# Designing a minibinder against a sensory rhodopsin transducer

The target was a protein from Bauldia litoralis annotated as a sensory rhodopsin transducer, and the sequence used may represent a single domain.

Target sequence: MRRLLTICALLAGLGPAAADGLSGHEKLILPATKANWIAFRNYDGKQFVYFTHLVVYRCGLSEVRYAIDFDAFDGRFEMQPCDPQNPHAIDPVKYPPYLELPLGHASRIAVQVVYADGEESEVVRFTPCDVTDDSTCALLVE

The binder began as a 64-residue miniprotein.

Starting sequence: DEAVRRFSEEFLREGGRIGVSRRISPDTFAVLVHEAPNQYVLTLLRRDGRIEVRNLTEEEARRQ

Modelled complex:
Amino acid sequence: MRRLLTICALLAGLGPAAADGLSGHEKLILPATKANWIAFRNYDGKQFVYFTHLVVYRCGLSEVRYAIDFDAFDGRFEMQPCDPQNPHAIDPVKYPPYLELPLGHASRIAVQVVYADGEESEVVRFTPCDVTDDSTCALLVE
Amino acid sequence: DEAVRRFSEEFLREGGRIGVSRRISPDTFAVLVHEAPNQYVLTLLRRDGRIEVRNLTEEEARRQ
């Protein structure tokens, strides 16, 4: 009885607990990692805008809003659906975690997330770095 | 610290994945993300609620 119960309890307890290792922590992590929400890259004649960091935490979010050049928050980033069994993994072929824009298109971006409980983050603002190579960079504007 | 290094090495061996996460020690849950070309971000959530963020290049991720 004890060995069988222990095995069953361990299997049942470990699966959900392992998937919940970061459950509910997005509200601690995202404000502490604002510098990583957005990255810009000029590559192949295009401007790439990476939302990868936010998509990683998508299981704790309901919406990612953005405004190019601070005009209006009419941008919505389409995230890969949450997979509770592998919540932080991204399939970049099926769900590219970035925008492709014409080179020089965005001179700024403002981003706001909505958490799964409906709470809205503050707006976080970025500009591209003044780089001449294909490196990734963004300057957090506070 | 050694748990963080082992986790990073395992992630690099898997190749092609943008993000992995798991508990790497009793006090630390780790998320490692290839956020953009040459941009790797390691986020550590400690059991007391502290958050540590390390920004790594590909070279640094390999050597960590």
């Amino acid at each position: 009885m004890r060995r069988l119960l222990t095995i069953c309890a361990l299997l049942a307890g470990l699966g959900p607990a392992a998937a919940d290792g970061l459950s509910g922590h997005e509200k601690l992590i995202l404000p502490a990692t604002k510098a990583n929400w957005i990255a810009f890259r000029n590559y192949d004649g295009k401007q790439f805008v990476y939302f990868t960091h936010l998509v990683v935490y998508r299981c704790g979010l309901s919406e990612v809003r953005y405004a190019i050049d601070f005009d209006a928050f009419d941008g919505r980033f389409e995230m890969q659906p949450c997979d509770p069994q592998n919540p932080h993994a991204i399939d970049p072929v099926k769900y590219p975690p970035y925008l492709e824009l014409p080179l020089g298109h965005a001179s700024r971006i403002a981003v706001q997330v909505v958490y799964a409980d409906g709470e809205e983050s503050e707006v976080v603002r970025f500009t591209p770095c003044d780089v001449t190579d294909d490196s990734t960079c963004a300057l957090l504007v506070e | 610290d050694e748990a963080v290094r082992r986790f990073s090495e395992e992630f690099l061996r898997e190749g092609g994945r943008i993000g992995v996460s798991r508990r790497i020690s009793p006090d630390t849950f780790a998320v490692l993300v290839h956020e953009a070309p040459n941009q790797y971000v390691l986020t550590l959530l400690r059991r007391d609620g502290r958050i540590e963020v390390r920004n790594l290049t590909e070279e640094e991720a390999r050597r960590q």

The site on the target combined helical stretches (His25 to Asn36 and Thr52 to Tyr57), strand residues including Ala39, Arg41 and Tyr50, and loops bearing Leu22, His88 and Thr136. The binder approached it mainly with a four-stranded sheet. All structures and outcomes described here were computed, and none was tested experimentally.

## Step 1: V33I

V33I, in the binder's second strand, ranked higher than the starting design and became the current lead. Valine had rested against the target's Val56, and isoleucine kept that contact while also reaching Tyr57. The extra carbon probably filled this hydrophobic patch better, while preserving the β-branching that suits a strand.

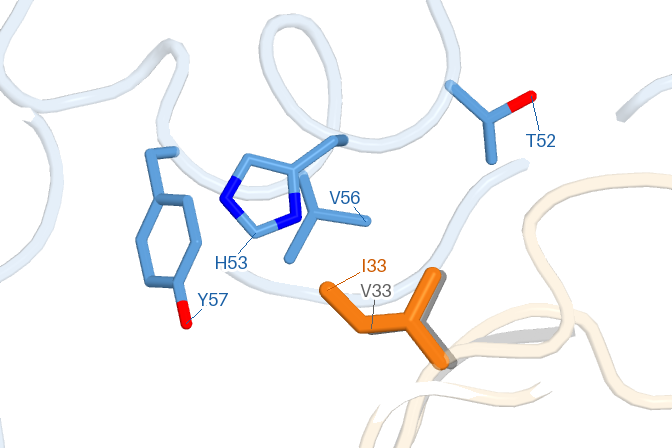
V33I near target Thr52, His53, Val56 and Tyr57, with the old side chain gray, the new one orange and target residues blue. Here and below, any dashes link polar atoms that lie close in one sampled model; the discussion ignores those that don't recur across predictions.

## Step 2: A36G

With A36G, at the end of the second strand, the design ranked far lower and could not be placed reliably on the target. The binder's Ala36 had nestled against target Tyr50 and Thr136. Glycine removes that methyl group and loosens the backbone, and either effect could explain the loss.

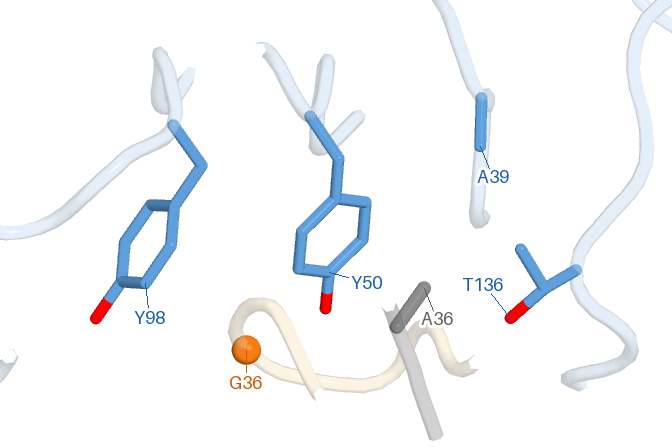
A36G laid onto the earlier design's pose, near target Ala39, Tyr50 and Thr136.

## Step 3: T43W

The third-strand mutation T43W ranked far lower, with no dependable model of the complex. Threonine had only grazed the target's Ile29, Thr33 and Tyr57. Whatever space lay between them was probably too small for an indole ring.

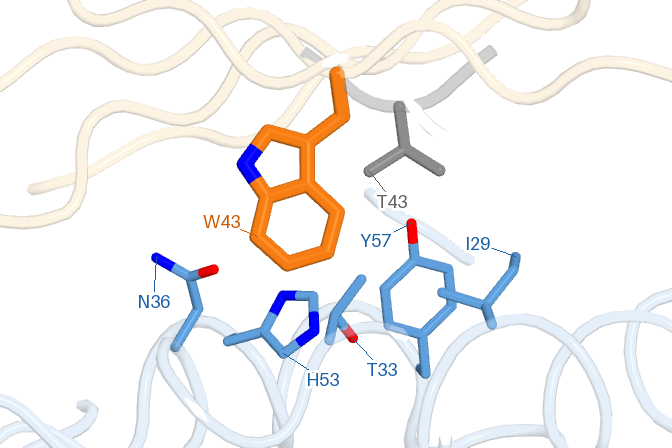
T43W near target Ile29, Thr33 and Tyr57.

## Step 4: F29L and V41T

Together, F29L and V41T ranked higher, and both were carried forward. In the second strand, phenylalanine had touched target Leu22, whereas leucine met His25. In the third, valine had leaned on target Asn36, while threonine only brushed Asn36 and His53. The binder's Glu35 also gained a hydrogen bond to the backbone of target His53. This step could not apportion the credit between the mutations.

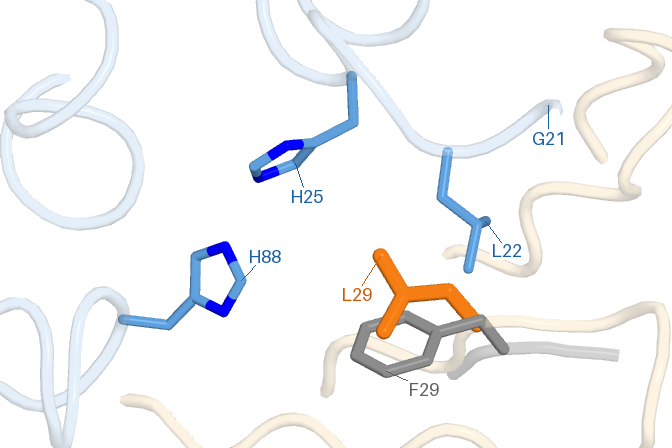
F29L near target Gly21, Leu22 and His25.

## Step 5: E35Q and I51V

E35Q with I51V ranked level with the current lead, which was retained. In the second strand, glutamine kept glutamate's hydrogen bonds to target Thr52 and the His53 side chain, but lost the one to the His53 backbone. In the fourth, valine covered the same target residues as isoleucine: Leu28, Ile29 and Ala32. The mutations may both have been neutral or may have offset each other.

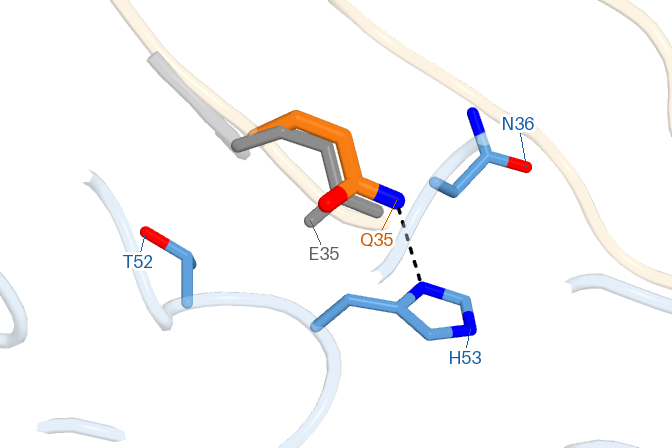
E35Q near target Asn36, Thr52 and His53.

## Step 6: V31T and I51V

Pairing V31T with I51V gave a design that ranked higher and took over as the current lead. The binder's Thr31, in the second strand, stayed against target Tyr57 but gave up His88, and its Val51 touched only Ala32. Meanwhile, binder Thr41 formed a hydrogen bond to target Asn36, and binder Ser21 met target Leu22 and switched to a backbone hydrogen bond with His88. Since both mutated residues lost contacts, the benefit may have come from a subtle reseating of the sheet.

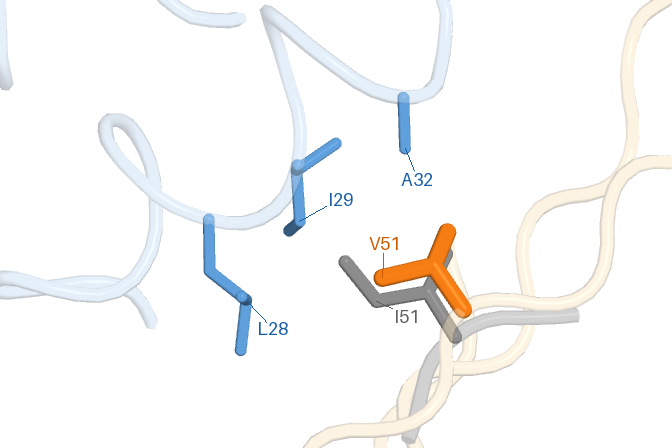
I51V near target Leu28, Ile29 and Ala32.

## Step 7: E35Q

Made alone on this lead, E35Q ranked far lower. Glutamine reproduced glutamate's contacts with target Thr52 and His53, although binder Thr41 lost its bond to target Asn36. The contacts hardly explained so large a drop. Glutamate's charge may have mattered, but the level result in step 5 suggested that any such effect depended on the surrounding residues.

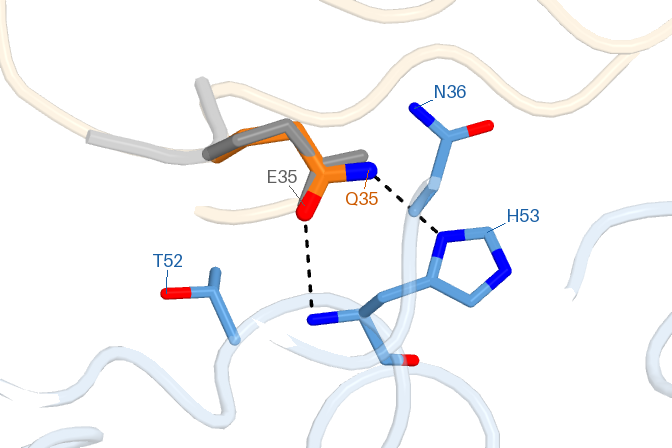
E35Q beside target Asn36, Thr52 and His53.

## Step 8: I33V and E35D

Shortening two side chains with I33V and E35D produced a design that ranked lower. Valine still touched target His53, Val56 and Tyr57. Aspartate kept the charge but lost the hydrogen bond to the His53 backbone, plausibly for lack of reach. Either mutation could have been responsible.

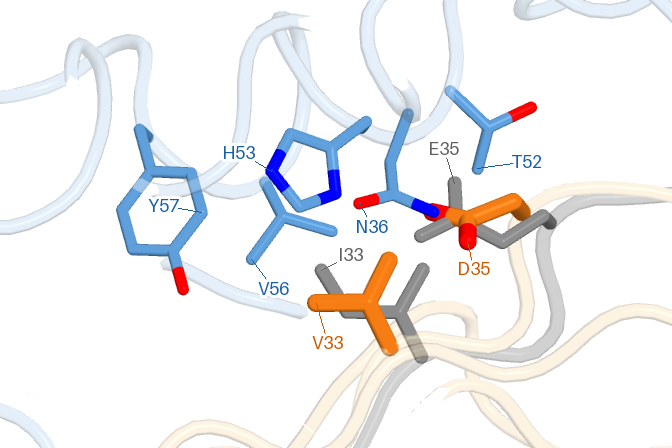
E35D and I33V near target Thr52, His53, Val56 and Tyr57.

## Step 9: S21T and I33F

The combination of S21T and I33F ranked far lower and left the binder's position uncertain. In the first strand, serine had sat against target Leu22 and bonded to His88, while isoleucine had fitted against His53, Val56 and Tyr57. Both replacements added bulk, so crowding at either place was a possible cause.

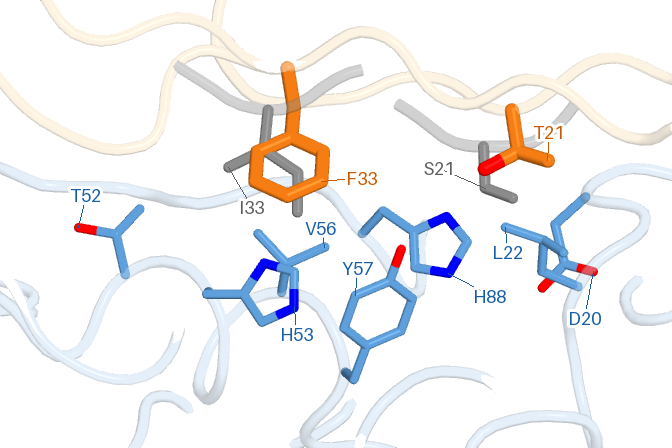
I33F and S21T near target Leu22, His53, Val56, Tyr57 and His88.

## Step 10: I33V and E35F

A design carrying I33V and E35F ranked far lower. Phenylalanine spread across target Ala39, Tyr50, Thr52 and His53 and kept the backbone hydrogen bond to Thr52, but its ring could not replace glutamate's bonds to His53. Valine retained only target Val56. The added hydrophobic contact apparently failed to offset these losses.

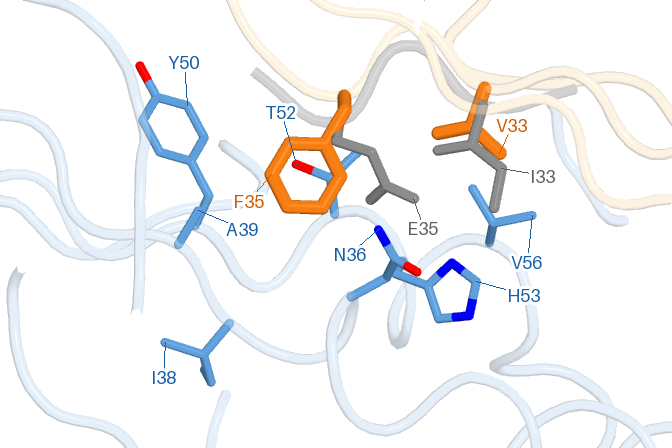
E35F and I33V near target Ala39, Tyr50, Thr52, His53 and Val56.

## Step 11: L29D

L29D ranked far lower than the current lead. Leucine had lain against target Leu22 and His25, whereas aspartate left His25 for Gly21 and Leu22. Binder Ser21 lost its hold on target Leu22 and its backbone bond to His88, and binder Thr31 parted from target Tyr57. A carboxylate is costly to shield from water and probably suited this hydrophobic spot poorly.

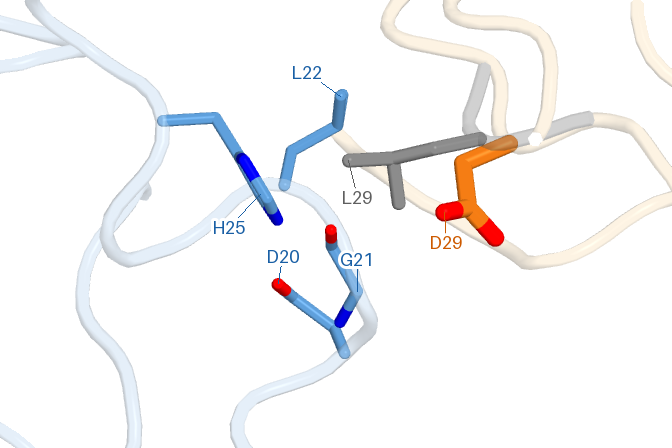
L29D near target Asp20, Gly21, Leu22 and His25.

## Step 12: I33F and Q39G

With I33F and Q39G, the design ranked far lower, and the binder shifted on the target. Neither new residue made a lasting contact. Isoleucine's fit against target His53, Val56 and Tyr57 disappeared, as did the hydrogen bond from third-strand Gln39 to target Thr136. Phenylalanine at position 33 had now appeared in two sharply lower-ranked designs, suggesting excess bulk, though it was never tested alone.

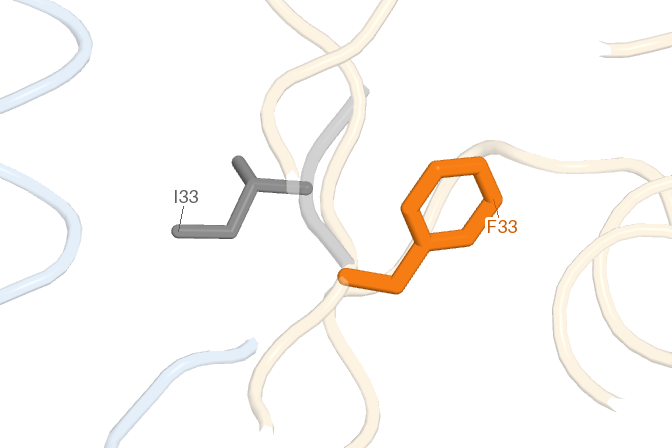
I33F with the old binder laid onto the new pose, where no target residue is close enough to be drawn.

## Step 13: V51I and N55L

The fourth-strand pair V51I and N55L ranked far lower and yielded no trustworthy placement. Valine had touched target Ala32, and asparagine had hydrogen-bonded to target Asn36. Earlier leads had accommodated isoleucine at position 51, so suspicion fell more on leucine, whose side chain cannot form that bond.

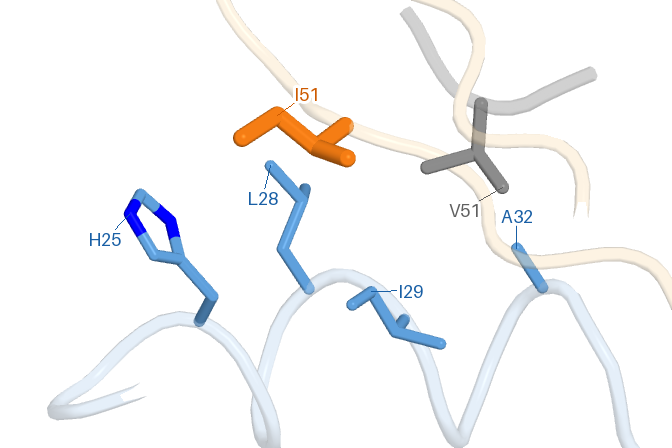
V51I laid onto the earlier design's pose, near target Leu28, Ile29 and Ala32.

## Step 14: Q39R

The single mutation Q39R ranked lower. Glutamine's hydrogen bond to target Thr136 gave way to glancing contacts with Ala35, Asn36, Ala39 and Thr136, and binder Thr41 lost its bond to Asn36. New hydrogen bonds from binder Arg17 and Ile18 to target Asn86 and His88 did not compensate. Arginine was probably too long to take glutamine's place.

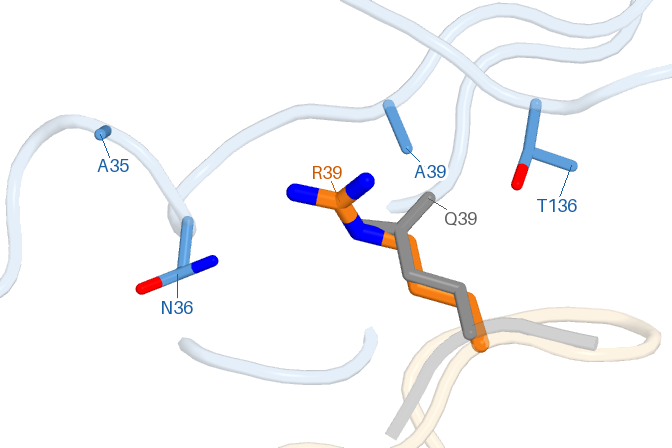
Q39R near target Ala35, Asn36, Ala39 and Thr136.

## Step 15: Q39M and N55H

Introduced together, Q39M and N55H ranked far lower. Methionine lay against target Ala39 and Thr136 without glutamine's hydrogen bond. Histidine preserved asparagine's bond to target Asn36, but binder Thr41 lost its own. The polar network seemed sensitive to these substitutions, although their separate effects were unknown.

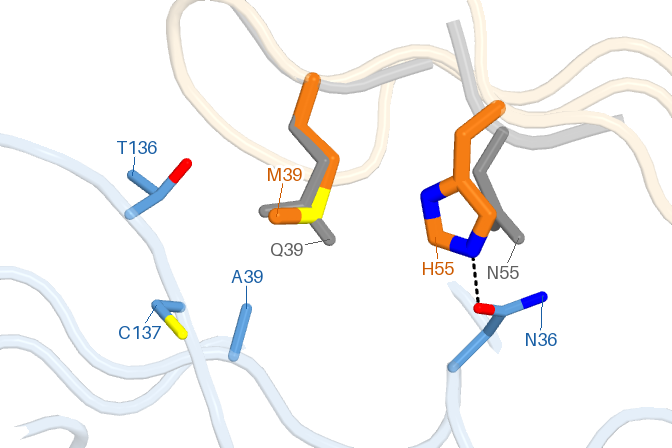
Q39M and N55H near target Asn36, Ala39 and Thr136.

## Step 16: T31V and T41V

Restoring both starting valines through T31V and T41V left the design ranked far lower. Binder Val31 still touched target Tyr57, while binder Val41 traded a hydrogen bond to target Asn36 for simple contact. Binder Glu35 gained a bond to Asn36 but lost the one to the His53 backbone. Because valine and threonine are similar in shape, at least one of the hydroxyl groups probably mattered.

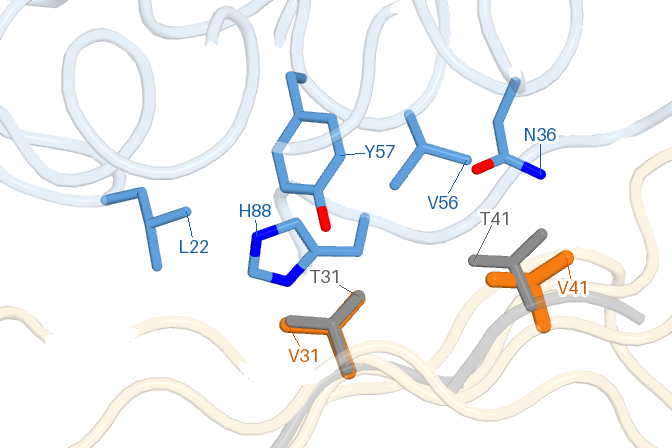
T31V and T41V near target Asn36, Tyr57 and His88.

## Step 17: I33V

On its own, I33V ranked lower. Valine touched target Thr52 and Val56, where isoleucine had spanned His53, Val56 and Tyr57. This mirrored step 1 and suggested that valine could account for at least part of the decline in step 8.

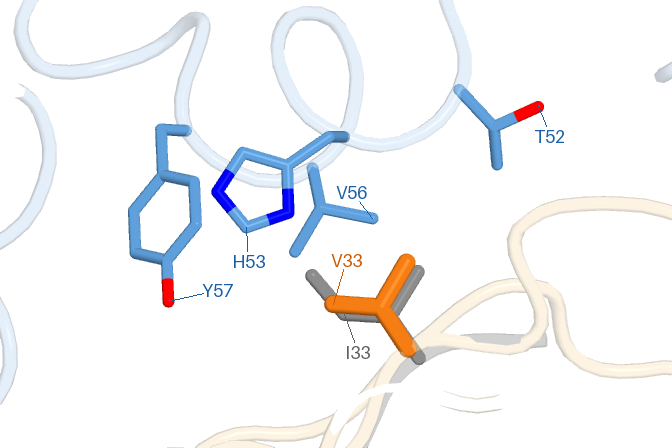
I33V near target Thr52, His53, Val56 and Tyr57.

## Step 18: L29F

Reverting the binder's Leu29 with L29F gave a design that ranked far lower. Like aspartate, phenylalanine sat against target Gly21 and Leu22 and missed His25, and the same neighboring contacts of binder Ser21 and Thr31 were lost. Hydrophobicity alone therefore seemed insufficient, and leucine's shape probably helped seat this part of the sheet.

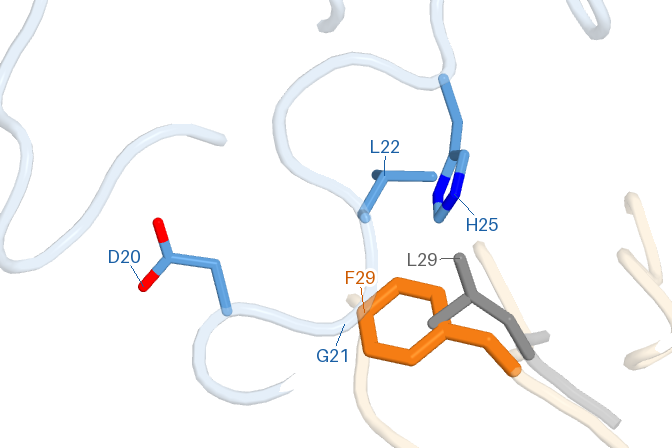
L29F near target Gly21, Leu22 and His25.

## The final design

The lead from step 6 remained the best overall. It carried F29L, V31T, V33I, V41T and I51V, ranked far higher than the starting design and had a confidently predicted interface.

Final sequence: DEAVRRFSEEFLREGGRIGVSRRISPDTLATLIHEAPNQYTLTLLRRDGRVEVRNLTEEEARRQ

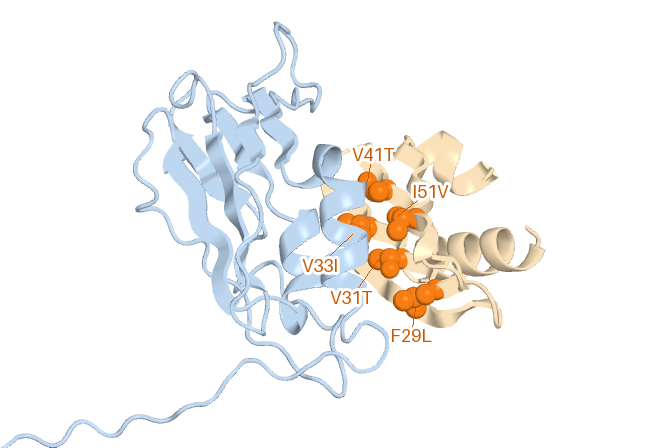
The final complex, with the target pale blue, the binder pale orange and side chains that differ from the start shown as orange spheres.

## What this target wants from a binder

The predictions favored medium-sized aliphatic side chains at two positions in the binder's second strand: leucine at 29, against target Leu22 and His25, and isoleucine at 33, against target His53, Val56 and Tyr57. Alanine at 36 suited target Tyr50 and Thr136 better than glycine did.

The favored polar anchors were the binder's Glu35, bonded to target Thr52 and His53, and its Gln39, bonded to target Thr136. Binder Thr41 and Asn55 both engaged target Asn36, and binder Ser21 engaged His88. These three, like binder Thr31 and Val51, were only ever changed in pairs, so their individual value was less certain.

The predictions argued against tryptophan at binder position 43, aspartate or phenylalanine at 29, valine and probably phenylalanine at 33, and replacing the polar anchors with hydrophobic groups. Even glutamine at 35 fared poorly in the final setting. Overall, they favored modest, closely fitting side chains and well-placed hydrogen bonds over added bulk.